Designing a minibinder for a viral CRAL-TRIO domain

A phenylalanine stands at one end of the binding site, beside a proline, on a helical surface rich in leucine and valine. The target is a CRAL-TRIO domain-containing protein from a viral metagenome. All structures and binding effects here are computed and would need confirming by experiment.

Target sequence: MCDLCRVNPNTHSFEKITEQRGTHVFYTSFQHILDYSHFPSVRNHIELGLAPVTGKPWAWIIDCKYLESKHLIQLHFAVQMIKYLRREHTRFLQNIYILNGGLLVNVALKTLMPFVDRTFYKSIIMIEGSRLDILMRLEGLGWSLKESEPIMNRLLSEYK

Starting binder, 83 residues: MKDPFVIKVYLYDKKTGKKKRKEFRNDKPDLDSIAKVLRKVFSFIEEFKKSNGDDDRRRKARVRVRRRRKGGELILTIEIYID

The binder meets the site with its first helix and its third and fourth strands. Changes are always in the binder, and the residues they touch belong to the target. Each variant is made from the best design so far, called the reference, and compared with it.

The first variant combines Ile34Pro and Ile45Ala in the helix with Val65Leu in the third strand. Ile34 rests on Leu112 and Phe115, Ile45 on Leu104, and Val65 on Lys110. It is predicted to bind far worse, and no reliable complex emerges. Proline may disrupt the helix, though the changes cannot be separated.

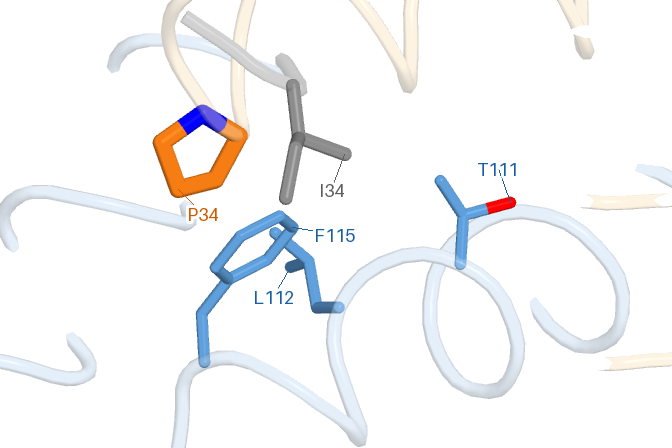
Ile34Pro near Thr111, Leu112 and Phe115, with the old side chain gray, the new one orange and target residues blue. Here and below, any dashes link polar atoms that lie close in one sampled model; a bond that most other predictions lack is treated as absent in the text.

Pro29Ala replaces a loop residue that only grazes Phe115. This variant is predicted to bind better and becomes the reference. Ala29 has no lasting target contact, so the interface does not explain the gain.

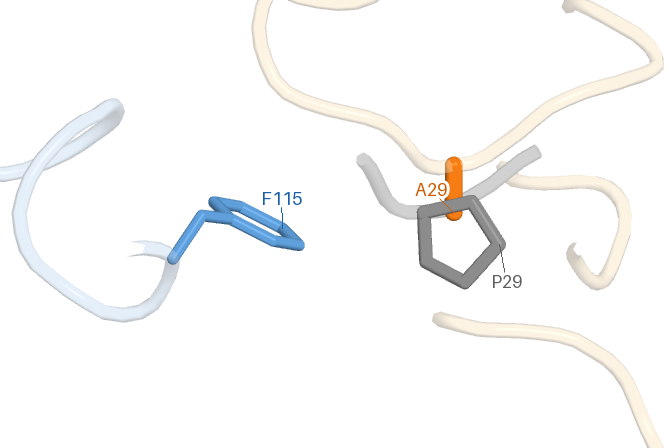
Pro29Ala beside the target's Phe115.

Ile34Val shortens the helix side chain lying on Leu112 and Phe115. Predicted binding is about the same, and the reference stays. Valine keeps both partners while the binder's Leu31 gains Phe115, suggesting that a slightly smaller hydrophobic group suffices.

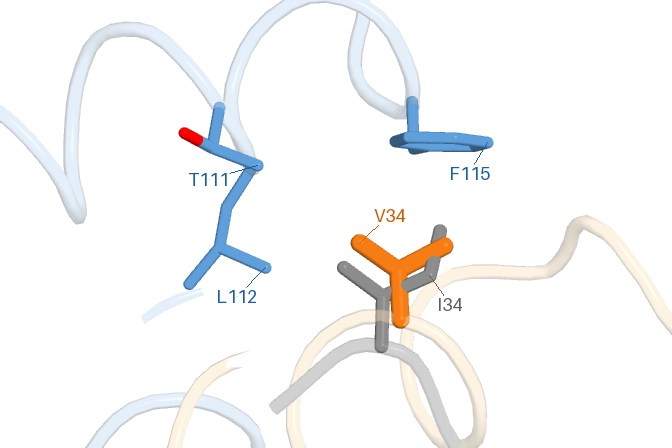
Ile34Val with the target's Thr111, Leu112 and Phe115.

Leu31Ser changes a helix residue set against Val79, Lys83 and Leu112. The variant is predicted to bind far worse. Ser31 touches only Phe115, which the binder's Leu74 loses. A small polar group probably cannot cover this hydrophobic patch.

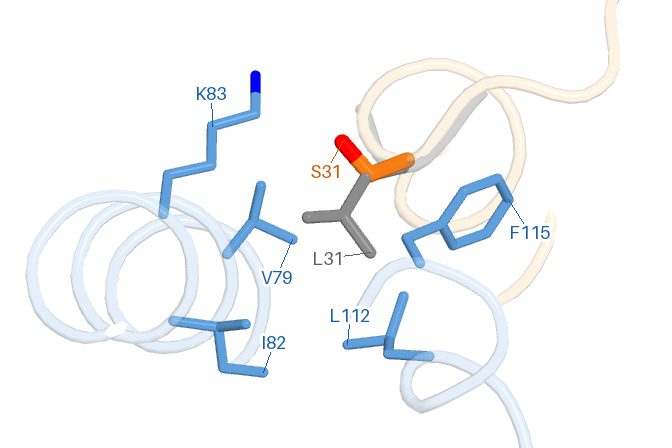
Leu31Ser among the target's Val79, Lys83, Leu112 and Phe115.

Next come Phe42Tyr in the helix and Ala61Glu and Val63Ala in the third strand. Phe42 sits among Leu72, Leu75, Leu104, Val107 and Ala108, and Ala61 skims Leu103. Val63 lies on Asn106, Val107 and Lys110, with a backbone hydrogen bond to that lysine. Together they are predicted to bind worse. Tyr42 hydrogen-bonds to the Leu104 backbone but loses Val107 and Ala108, Glu61 meets Leu103, and Ala63 hardly reaches the target. Lost nonpolar packing may outweigh the new bond.

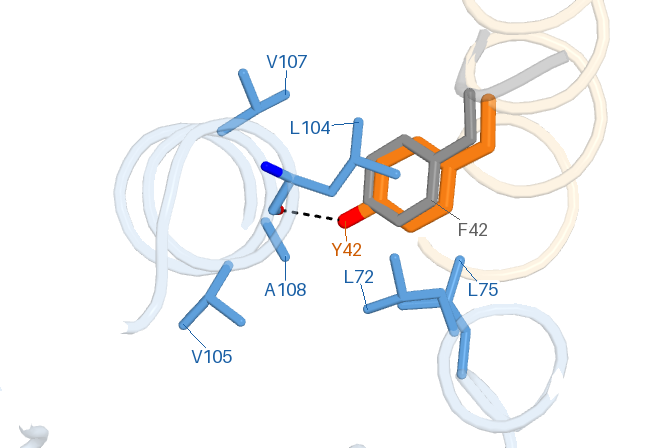
Phe42Tyr among the target's Leu72, Leu75, Leu104, Val107 and Ala108.

Ile45Phe enlarges a helix residue resting on Leu104. The prediction is far worse binding. The ring adds Leu103, but the binder's Val63 loses Asn106, so the bulk may displace the neighboring strand.

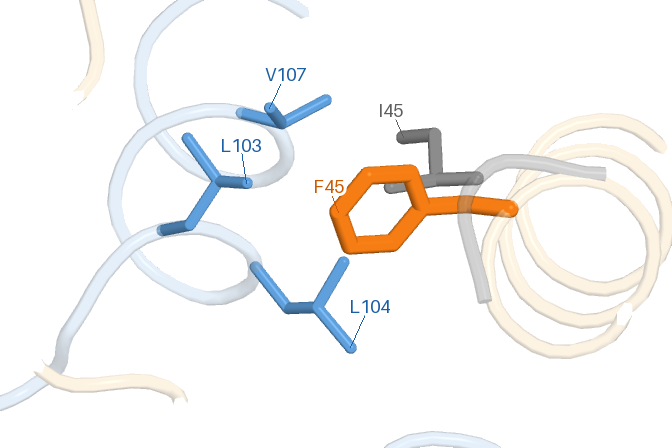
Ile45Phe with the target's Leu103, Leu104 and Val107.

Leu31Tyr puts an aromatic ring where leucine meets Val79, Lys83 and Leu112. It is predicted to bind far worse. Tyr31 gains Phe115 and Val116 and hydrogen-bonds to the Phe115 backbone, but loses Leu112. The binder's Arg58 also approaches the target's like-charged Lys65. Leucine's shape seems to suit this spot better than a larger ring.

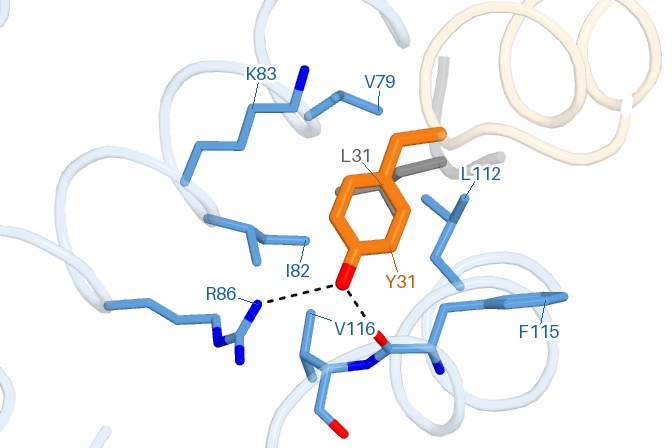
Leu31Tyr among the target's Val79, Lys83, Leu112, Phe115 and Val116.

Ile34Val returns with Arg39Glu in the helix and Leu76Ile in the fourth strand. Ile34 touches Leu112 and Phe115, Arg39 in the reference only brushes Ile73, Leu75 and His76, and Leu76 lies on Phe115. This combination is predicted to bind better, and all three changes enter the reference. Glu39 settles against Ile73, Gln74 and Leu75 and hydrogen-bonds to the Leu75 backbone. Val34 and Ile76 keep their partners, while the binder's Leu31 gains Phe115 and its Ala35 gains Leu112. Glutamate can accept a bond from a backbone amide, a plausible source of the gain, though it is not tested alone.

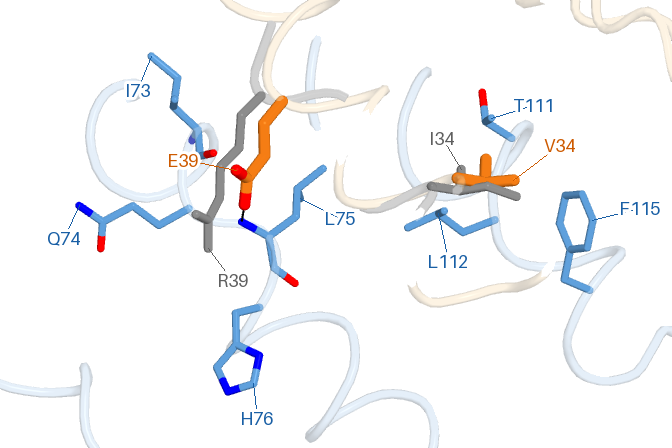
Arg39Glu and Ile34Val with the target's Ile73, Gln74, Leu75, His76, Leu112 and Phe115.

Ala35Asp, Glu39Lys and Ala61Leu follow. Ala35 touches Leu112, Glu39 holds the stretch from Ile73 to Leu75, and Ala61 skims Leu103. Far worse binding is predicted. Asp35 shifts to His76 and Val79, Lys39 meets only His76, and Leu61 reaches Leu103. Losing the backbone bond and placing a charge beside Val79 could both cost.

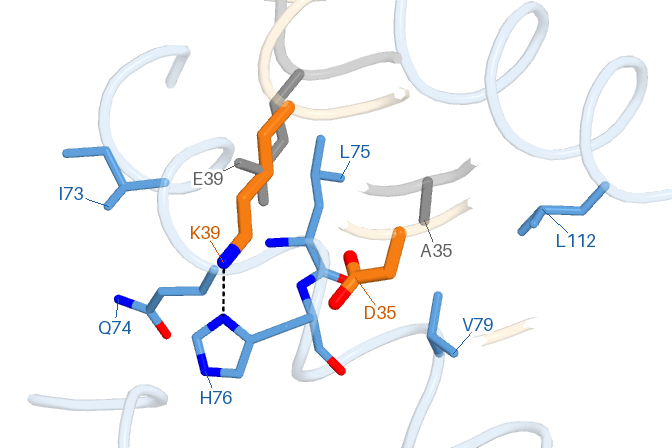
Glu39Lys and Ala35Asp near the target's Ile73, Leu75, His76, Val79 and Leu112.

Ser43Arg lengthens a helix residue at the fringe of Ile73. Predicted binding hardly moves, so serine stays. Arg43 also makes only glancing contact, probably pointing mostly into solvent.

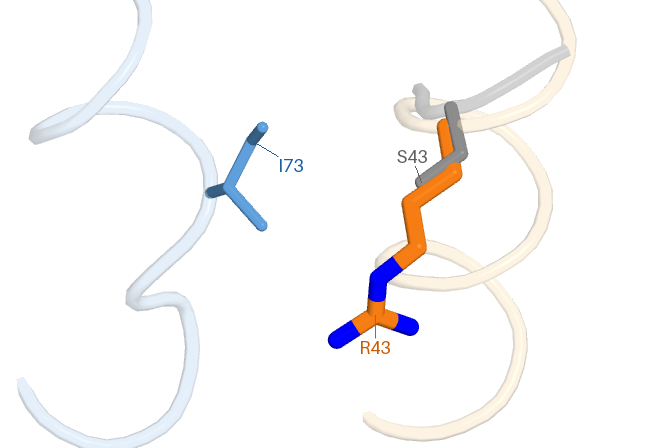
Ser43Arg beside the target's Ile73.

Val34Ser, Phe42Tyr and Leu74Val change the valine on Leu112 and Phe115, the ring between Leu75 and Leu104, and a fourth-strand leucine on Phe115. The variant is predicted to bind far worse. Ser34 loses Leu112, Val74 leaves the target, and Tyr42 again bonds to the Leu104 backbone while losing Ala108. Thinner hydrophobic cover at both ends of the site is a likely cause.

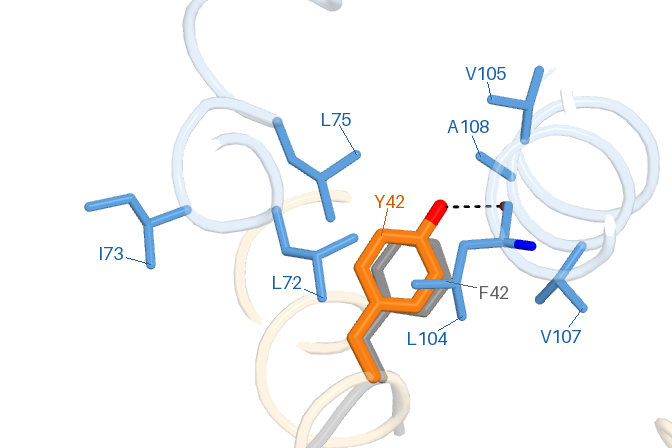
Phe42Tyr with the target's Leu72, Leu75, Leu104, Val107 and Ala108.

Asp30Val, Phe42Leu and Ser43Met alter a loop residue grazing Phe115, the same ring, and the serine near Ile73. The variant is predicted to bind about equally well and is not kept. Val30 remains peripheral, Met43 reaches Ile73, and Leu42 trades Leu72 and Ala108 for Ile73. One hydrophobic arrangement appears to substitute for another.

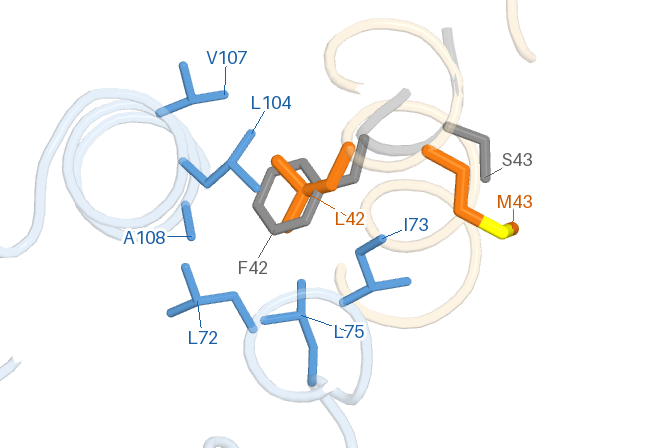
Phe42Leu and Ser43Met near the target's Leu72, Ile73, Leu75 and Leu104.

Glu39Met, Ile76Asp and Ile78Val replace the glutamate bonded to Leu75 and fourth-strand isoleucines on Phe115 and Val107, respectively. They are predicted to bind worse. Met39 touches Leu75 without the bond, Asp76 loses Phe115, and Val78 keeps Val107. The missing bond and a charge in place of nonpolar packing are both suspects.

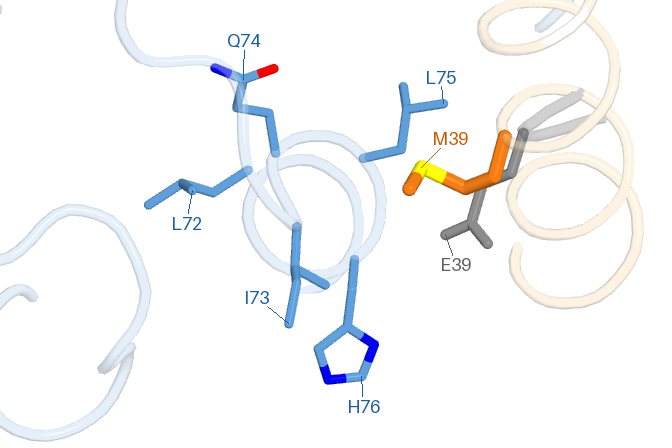
Glu39Met beside the target's Ile73, Gln74, Leu75 and His76.

Another variant joins Ala35Gln, Glu39Asp and Arg67Lys. Ala35 meets Leu112, Glu39 bonds to Leu75, and Arg67, in the third strand, lies on Pro114 and bonds to the Thr111 backbone. Predicted binding is far worse. Gln35 moves to Leu75, His76 and Val79, while Asp39 and Lys67 keep Leu75 and Pro114 but lose their hydrogen bonds. Preserving charge seems insufficient when reach and geometry change.

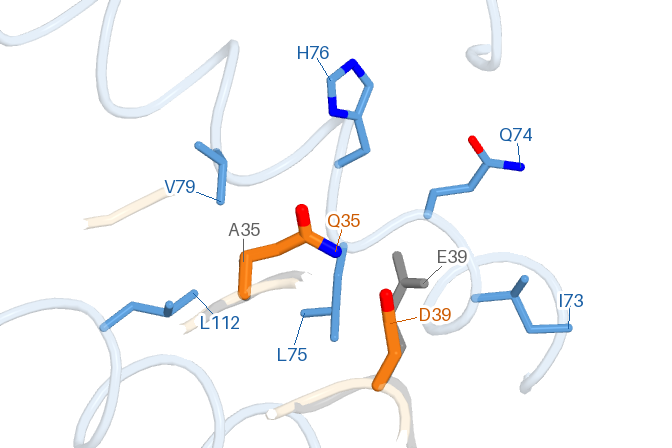
Ala35Gln and Glu39Asp near the target's Leu75, His76, Val79 and Leu112.

Phe42Leu alone replaces the ring touching Leu72, Leu75, Leu104, Val107 and Ala108. It is predicted to bind much as before, and the reference stands. Leu42 again swaps Leu72 and Ala108 for Ile73, and the binder's Ile45 gains Val107. The pocket apparently does not require an aromatic group.

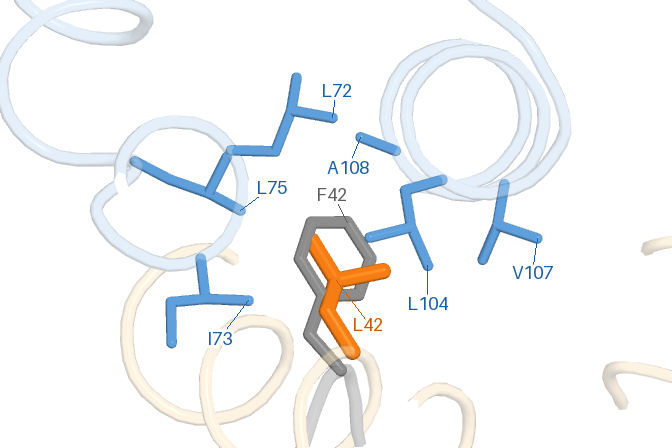
Phe42Leu among the target's Leu72, Ile73, Leu75, Leu104, Val107 and Ala108.

Leu31Thr, Glu46Ala and Arg67Phe come together. Leu31 now spans Val79, Lys83, Leu112, Phe115 and Val116, Glu46 in the helix touches Leu104, and Arg67 meets Thr111 and Pro114. The prediction is worse binding. Thr31 retains only Val79, Ala46 leaves the target, and Phe67 lies along Thr111, Pro114 and Phe115 without a hydrogen bond. The loss at 31 echoes the serine result and probably contributes.

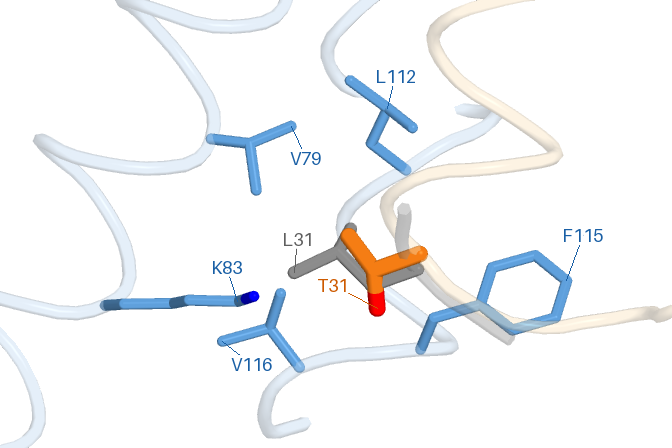
Leu31Thr with the target's Val79, Lys83, Leu112, Phe115 and Val116.

Leu31Tyr and Glu39Asp recur with Lys49Arg, changing the leucine between Val79 and Phe115, the glutamate bonded to Leu75, and a helix lysine grazing Leu103. This variant is predicted to bind far worse. Tyr31 keeps leucine's partners and bonds to the Val79 backbone, Asp39 touches only His76, and Arg49 reaches Leu103. Tyrosine's earlier showing alone suggests a poor fit despite these contacts, and the lost Leu75 bond may add to it.

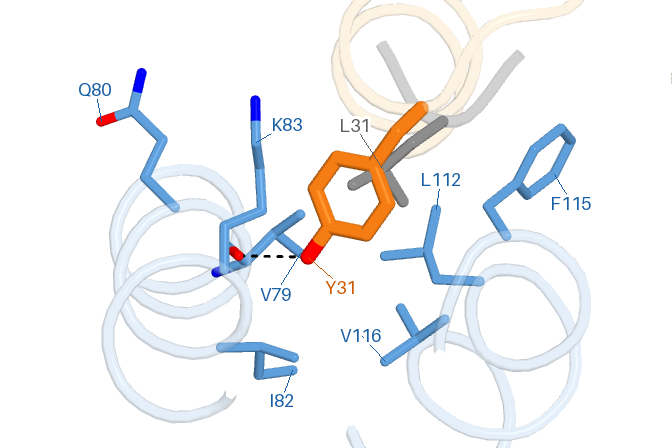
Leu31Tyr near the target's Val79, Lys83, Leu112, Phe115 and Val116.

Phe42Ile, Arg67Phe and Ile80Gly replace the ring between Leu75 and Leu104, the arginine bonded to Thr111, and a fourth-strand isoleucine on Leu103 and Val107. They are predicted to bind worse. Ile42 loses Val107 and Ala108, Phe67 again exchanges the bond for packing, and Gly80 scarcely reaches Leu103. Uncovering Val107 may matter, and glycine may loosen the strand.

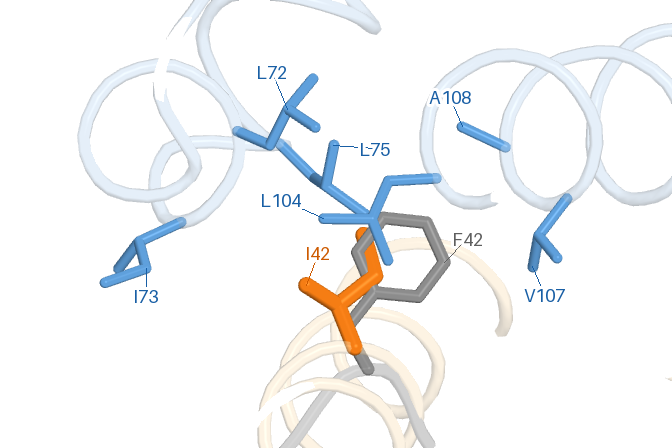
Phe42Ile among the target's Leu72, Leu75, Leu104, Val107 and Ala108.

The best design carries Pro29Ala, Ile34Val, Arg39Glu and Leu76Ile. It is predicted to bind far better than the start, with a confidently modelled interface.

Final sequence: MKDPFVIKVYLYDKKTGKKKRKEFRNDKADLDSVAKVLEKVFSFIEEFKKSNGDDDRRRKARVRVRRRRKGGELIITIEIYID

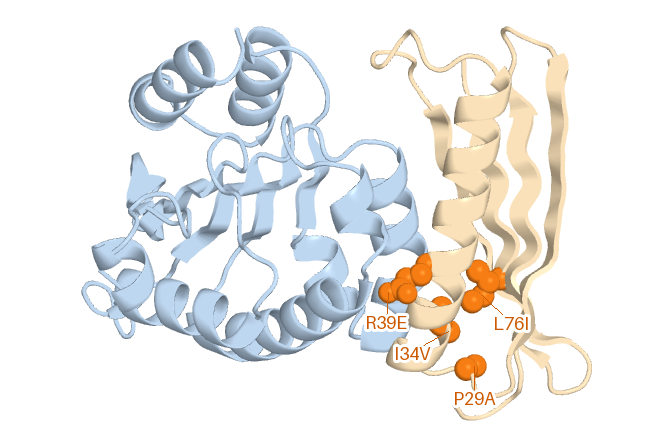
The final complex, with the target pale blue, the binder pale orange and the changed side chains as orange spheres.

The predictions favor a close-fitting hydrophobic face. Around the target's Val79, Leu112 and Phe115, they favor leucine at binder position 31, valine or isoleucine at 34, and alanine at 35, supported by aliphatic residues at 74 and 76. Between the target's Leu75 and Leu104, position 42 takes phenylalanine or leucine, with isoleucine nearby at 45. The binder's Val63, Ile78 and Ile80 cover the target's Val107.

At the edges, the favored design has Glu39 bonded to the target's Leu75 backbone, Arg67 bonded to its Thr111 backbone, and Asp32 forming a salt bridge with its Lys83, though none is tested in isolation. The clearest things to avoid are serine or tyrosine at 31 and phenylalanine at 45. Grouped changes also argue, less firmly, against proline or serine at 34, larger polar residues at 35, tyrosine at 42, replacing Glu39, and stripping nonpolar side chains from the strands.